Client: The target is the Protein NO VEIN C-terminal domain-containing protein from Pinguiochrysidaceae: MGLGSGLDPRDKWKLGRWGEALVYEVLLARAAPGAKVRWMNAIEETRAPYDLLVETPEGNGRWRTTFIEVKTTAHPDKNVFEVSPAEYEFFQTGFQGGGSGNFHLYRVYANLAGAAGGVPRPRIVVVTDVARALELKAVKLCLAVMR

The starting design is a 94-residue minibinder: SEEEKTEYYNLRKIFKRPFQFVLDELKKEKKKKGDDDEELDEDIKEVEELKEKMMKIFEDGNGPITLRYDKKKKILEMPHEPNKDKKFKVKEKQ

Modelled complex:
Amino acid sequence: MGLGSGLDPRDKWKLGRWGEALVYEVLLARAAPGAKVRWMNAIEETRAPYDLLVETPEGNGRWRTTFIEVKTTAHPDKNVFEVSPAEYEFFQTGFQGGGSGNFHLYRVYANLAGAAGGVPRPRIVVVTDVARALELKAVKLCLAVMR
Amino acid sequence: SEEEKTEYYNLRKIFKRPFQFVLDELKKEKKKKGDDDEELDEDIKEVEELKEKMMKIFEDGNGPITLRYDKKKKILEMPHEPNKDKKFKVKEKQ
């Protein structure tokens, strides 16, 4: 048993891509009128510090942008995940300065292997205000010493 | 009704398309590596089985499944039980 390995028995079938596709479809179904949903990695993985974005018109030709990062796990309740330096820097930059964009985290629990009696039960936890979630202690930022 | 049809198709797409997307990617990889990759074949079979299991929920009259947002917990999830107010049997183009 590997402690904190991050290796998921299901990694070989591209679970992260599945999770991004799921969030994409959810966003399309729930988007406000006139909004546009873009999936940055639909054709190939990019180096963008986010996976999707939603552009919502505000009138006067302006657009509000919501940036979305997706973190998927095959484990039923693994609530710890890594954030890359680029993602962290983007989060800090994107919210500072009063810009028109914001940053959301979508945590996807795939639950495809039959948890709870064999019925697939995907679940998504949405963090729409990371700074506030940290203040309320609903989310913790942790540092790990890597070897 | 037209609204019920739209809701049904949206929910079906939400649950079906992610599996199909992954299958498409795996099949592209199989074309690159040739047909002798047993691990890749097992991956494709596994995803196909998961897709069928998920779609069977709709066919057995347990659909549509509603995604619900719990504002207090900031969670968007499938409920433990299907939406009992709307029960469909999924057949090819009714």

How does it sit?

Consultant: All structures here, and all effects on binding, are computed rather than measured. The binder's first helix lays P18, F19, F21 and V22 against the target helix bearing W18, A21 and L22. Its second helix meets target L112 and P120, and its third strand pairs with the backbone of target I124 and V126.

Client: What does the step I57V, K72D, K74G and H80F do to affinity?

Consultant: It raises predicted affinity greatly, and this becomes the parent sequence. H80 rested against target R121; F80 lies on target P122 and I124, with a backbone hydrogen bond to P122. The strand pairing slides, so G74 bonds to target T128 and L76 to target V126. The new register and nonpolar contact plausibly help, though no edit is isolated.

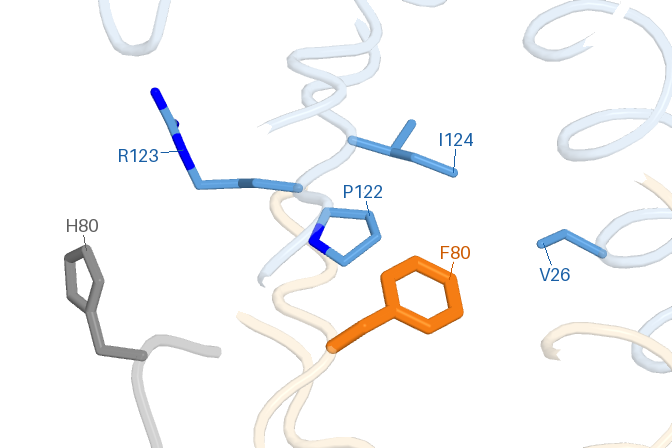
H80F near target V26, P122, R123 and I124, with the old binder laid onto the new pose (old side chain gray, new orange, target residues blue). In every panel, a dashed line is a polar contact in that particular model; the text counts only contacts that most of the models share.

Client: How would you characterise the impact of E25R, E46D, V47A and V57I on the bound state?

Consultant: It is strongly destabilised in the prediction. Binder E25 formed a salt bridge with target R17, which an arginine might repel. No reliable pose emerges to confirm that.

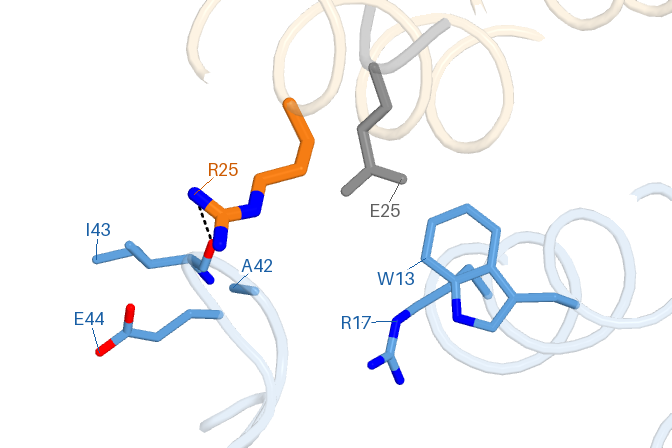
E25R near target W13, R17 and E44.

Client: Verdict on P18I, D43V, V47F and L76V?

Consultant: Very detrimental to predicted binding. P18 nestled among target W18, A21, L22 and E25, where branched isoleucine may not fit. The variant cannot be placed with confidence, so the cause stays open.

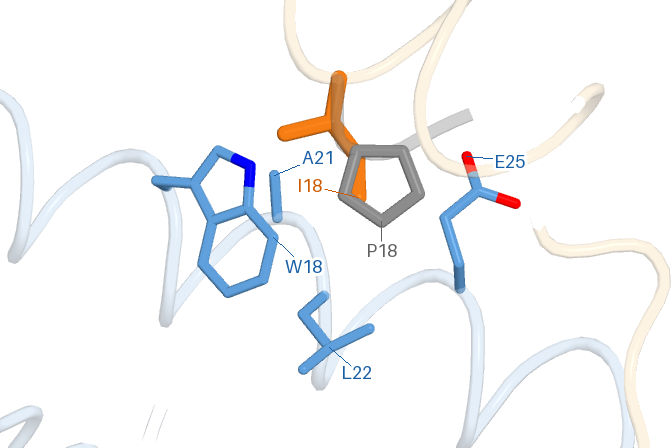
P18I near target W18, A21, L22 and E25.

Client: F21Y, L67F, K73L and G74N would impair recognition. True?

Consultant: True, recognition is predicted to suffer. N74 loses glycine's backbone bonds to target T128, perhaps because they need glycine's conformational freedom. Y21 keeps target A21 and W39 but loses R17, while binder positions 67 and 73 keep their partners.

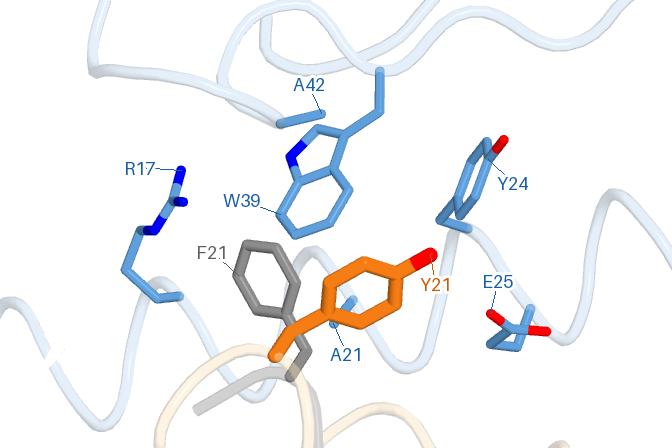
F21Y near target R17, A21 and W39.

Client: Does the P18A, T66K and M78F variant retain less affinity than the parent sequence?

Consultant: No, it is predicted to hold more, and becomes the parent sequence. M78 touched target V26; F78 spreads across target R30, I124 and V126, keeping the backbone bond to I124. A broad ring plausibly suits those aliphatic side chains. A18 retains target W18, A21 and L22, K66 makes no lasting contact, and binder E7 and Y9 now engage target R30. The credit belongs to the set.

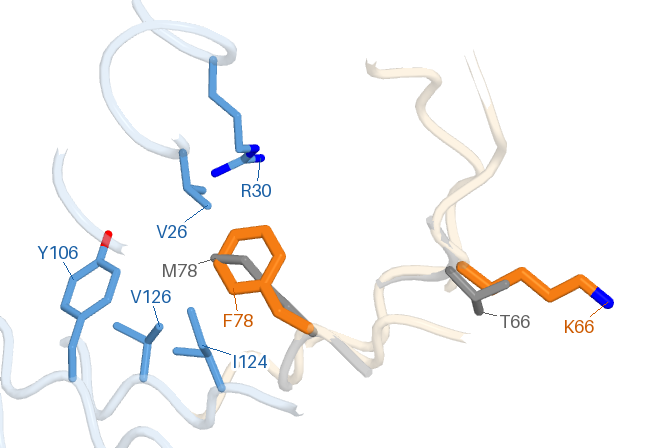
M78F and T66K, with target V26, R30, I124 and V126.

Client: Would F21L, K53R, D72E and F80Y be expected to raise or lower binding relative to that parent?

Consultant: Lower it sharply, most likely. The binder shifts, and Y80 leaves the target's V26 and I124 patch for V119 and R121, losing the backbone bond to P122. Its hydroxyl may be unwelcome on that nonpolar patch. L21 also loses target R17, and R53 loses target P120.

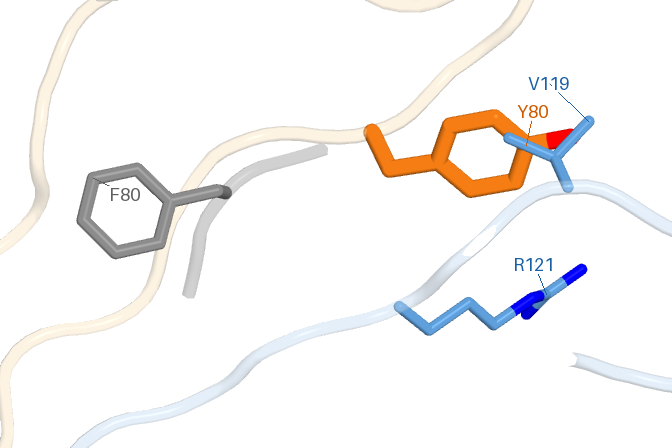
F80Y near target V119 and R121, with the old binder laid onto the new pose.

Client: What do F15L, F19K and I75K do to affinity?

Consultant: They lower predicted affinity greatly, leaving no dependable pose. F15 and F19 both leaned on target W18, and I75 on target V127. Putting charged lysines against these hydrophobic surfaces is probably costly.

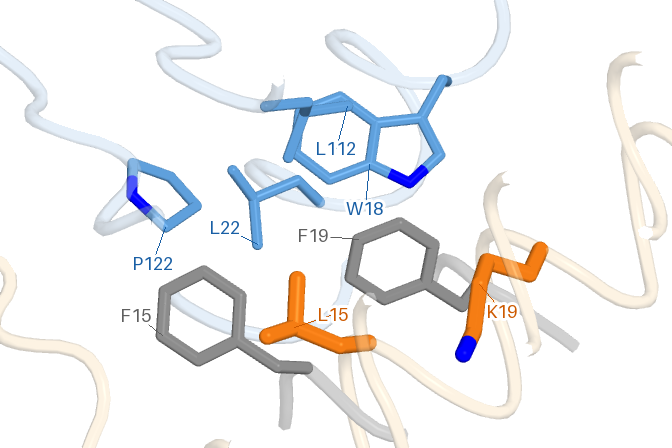
F15L and F19K near target W18, L22, L112 and P122.

Client: How do E7Q, F15M, I75V and E77L affect the bound state?

Consultant: The modelled complex is strongly destabilised. Q7 gives up the salt bridge to target R30, M15 loses target W18, and G74 lets go of target T128. New contacts from V75 and L77 to target V125 apparently cannot compensate.

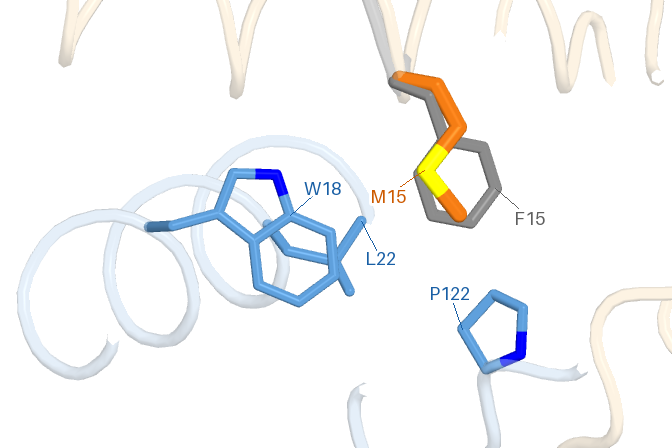
F15M near target W18, L22 and P122.

Client: Verdict on the step A18P, V22E, E39D and E46Y?

Consultant: Highly detrimental to computed binding, with no trustworthy placement. Earlier designs accommodated P18, so suspicion falls more on V22E, which puts a charge where valine met target W13 and W18.

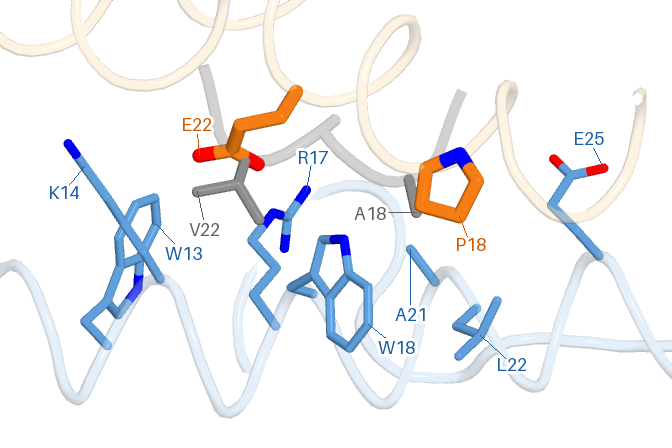
A18P and V22E near target W13, W18, A21 and L22.

Client: A18Y, E39P and G74A would impair recognition. True?

Consultant: True, severely, according to the prediction. Tyrosine may overfill alanine's place against target W18, A21 and L22, and A74 may disturb the pairing with target T128. Without a credible pose, both are conjecture.

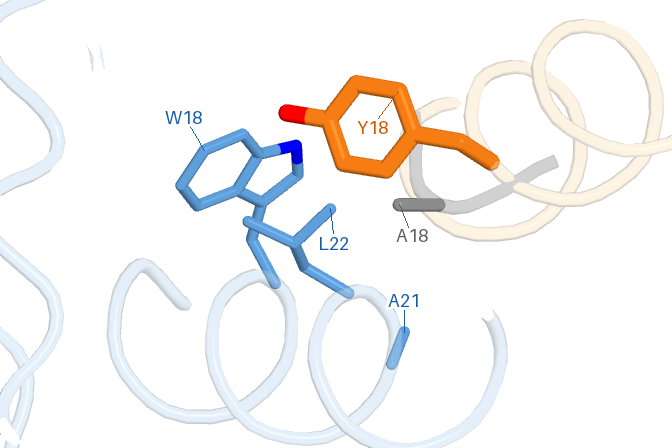
A18Y near target W18, A21 and L22, with the variant laid onto the earlier design's pose.

Client: Does the E29M, E46I, V57S and L76M variant retain less affinity than the parent sequence?

Consultant: Yes, it is predicted to retain less. M76 keeps its backbone bond and adds packing against target V126 and T128. However, M29 cannot form glutamate's salt bridge to target K14, and binder E7 and Y9 lose their polar links to target R30. Those losses may outweigh the gain.

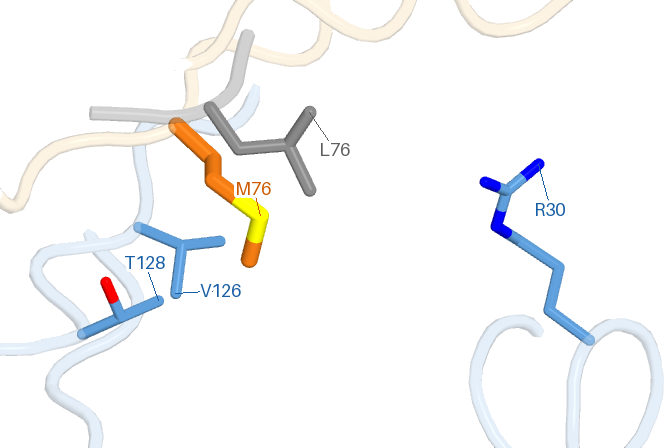
L76M near target R30, V126 and T128.

Client: Would L50W, L76Y, F78H and E81D raise or lower binding?

Consultant: A large drop is expected. H78 keeps the backbone bond to target I124 but loses phenylalanine's packing, consistent with a smaller, more polar ring. In the shifted pose, D81 lacks the salt bridge to target R121, and W50 trades target W13 for K14 and L15.

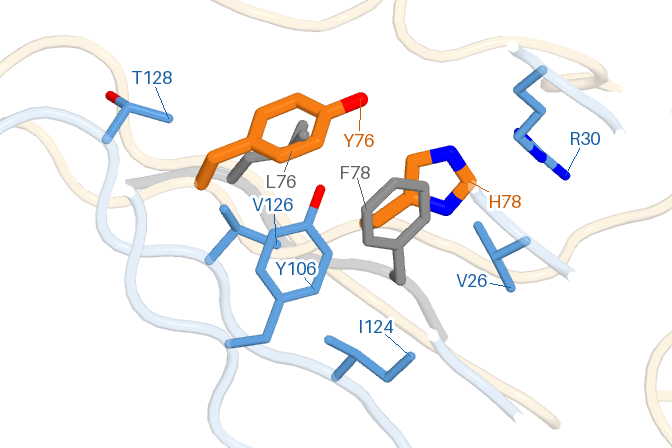
F78H and L76Y near target R30, I124, V126 and T128.

Client: What do L26D, L67K and I75L do to affinity?

Consultant: Predicted affinity falls steeply. D26 gains a salt bridge to target K14 but no longer covers target W13 as leucine did. K67 brings positive charge close to target R30, probably repelling it, and Y9 loses its hold there. L75 still meets target V127.

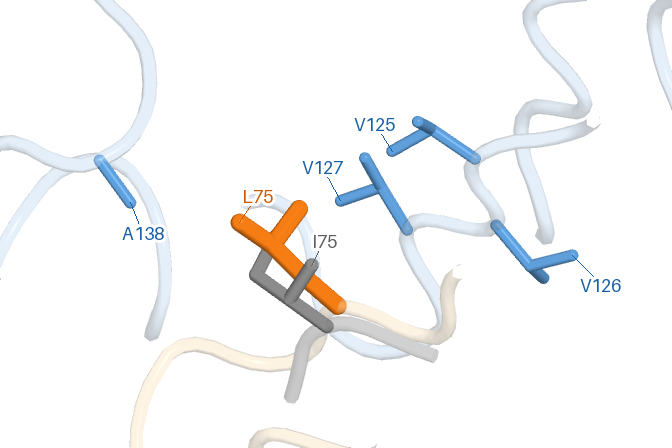
I75L near target V125, V126, V127 and A138.

Client: How would you characterise the bound state after Y69D, G74P, F78M and F88K?

Consultant: Greatly destabilised, as modelled. The binder moves, and neither P74 nor M78 keeps a lasting target contact. Proline has no amide hydrogen and constrains the backbone, so it may break the pairing glycine made with target T128. Methionine at 78 was compatible with strand pairing earlier.

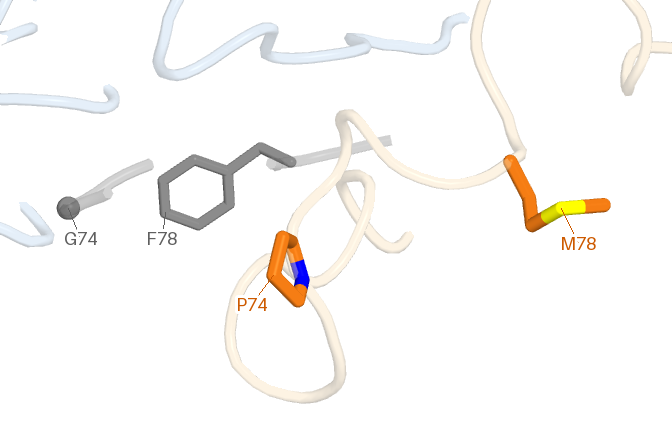
F78M and G74P, with the old binder laid onto the new pose.

Client: Verdict on E7D, M54L and F78A?

Consultant: Very detrimental to predicted affinity. A78 preserves the backbone bond but none of the ring's packing against target R30, I124 and V126. The shorter D7 loses the salt bridge to target R30, and L54 loses target P122. Reach seems to matter as well as chemistry.

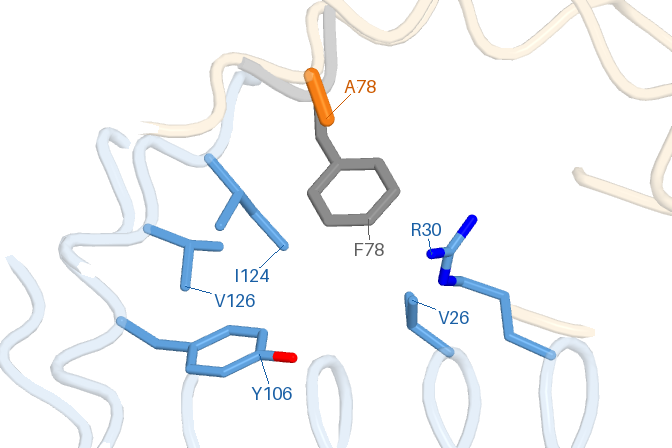
F78A near target V26, R30, I124 and V126.

Client: E7A, F19L and F78W would impair recognition. True?

Consultant: True, the predicted impairment is large. W78 settles on target L22, V26, P122 and I124, and the strand slips back to its starting register, perhaps to accommodate the larger ring. A7 also loses target R30, and L19 loses target L112.

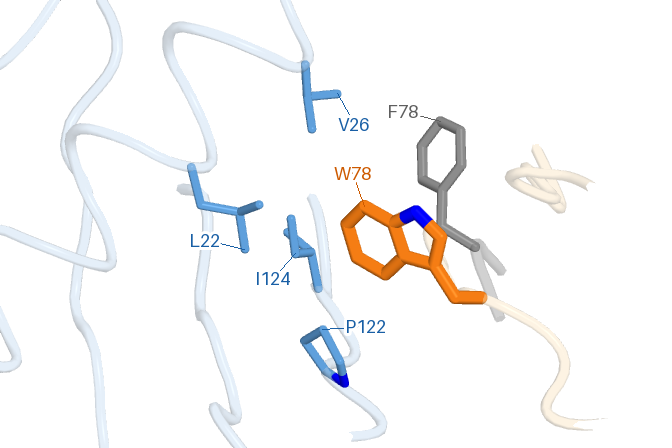
F78W near target L22, V26, P122 and I124, with the old binder laid onto the new pose.

Client: Does the step D37S, P79T and F80L leave less affinity than the parent sequence has?

Consultant: Yes, computed affinity is lower. F80 touched target V26, P122, R123 and I124; L80 keeps only I124 and loses the backbone bond to P122. Contacts at binder positions 37 and 79 are unchanged, making the missing ring the likeliest explanation.

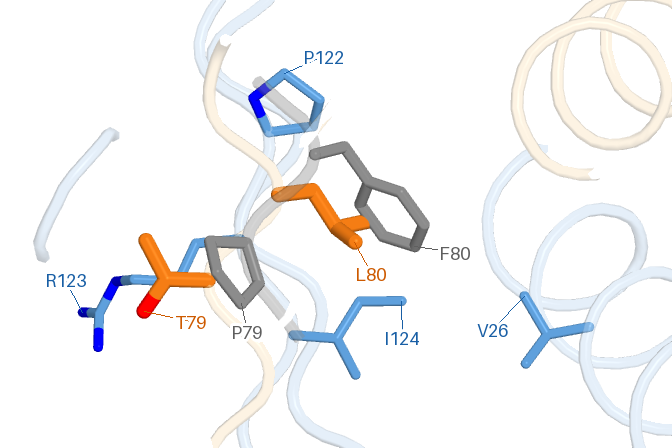
F80L and P79T near target V26, P122, R123 and I124.

Client: Which design comes out best overall?

Consultant: The one carrying I57V, K72D, K74G and H80F, followed by P18A, T66K and M78F. It is predicted to bind far better than the start: SEEEKTEYYNLRKIFKRAFQFVLDELKKEKKKKGDDDEELDEDIKEVEELKEKMMKVFEDGNGPIKLRYDKDKGILEFPFEPNKDKKFKVKEKQ

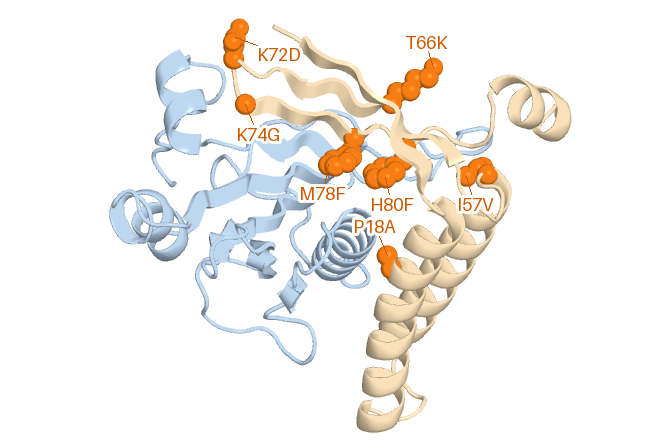
The final complex, target pale blue and binder pale orange, with side chains that differ from the start as orange spheres.

Client: What does this target want from a binder?

Consultant: The predictions favor backbone pairing from binder G74, L76, F78 and F80 to target T128, V126, I124 and P122, with glycine at 74 and phenylalanine at 78 and 80. They also favor a hydrophobic helix face over target W13, W18, A21 and L22, built from binder F15, F19, F21, V22 and L26 around a small residue at 18. Salt bridges border these patches: binder E7, E25, E29 and E81 meet target R30, R17, K14 and R121, and binder R17 meets target E25.

Since every step combines edits, individual preferences are inferred. Still, the predictions argue against charge on the hydrophobic face, bulk at binder position 18, replacing G74 or the rings at 78 and 80, and positive side chains facing target R17 or R30.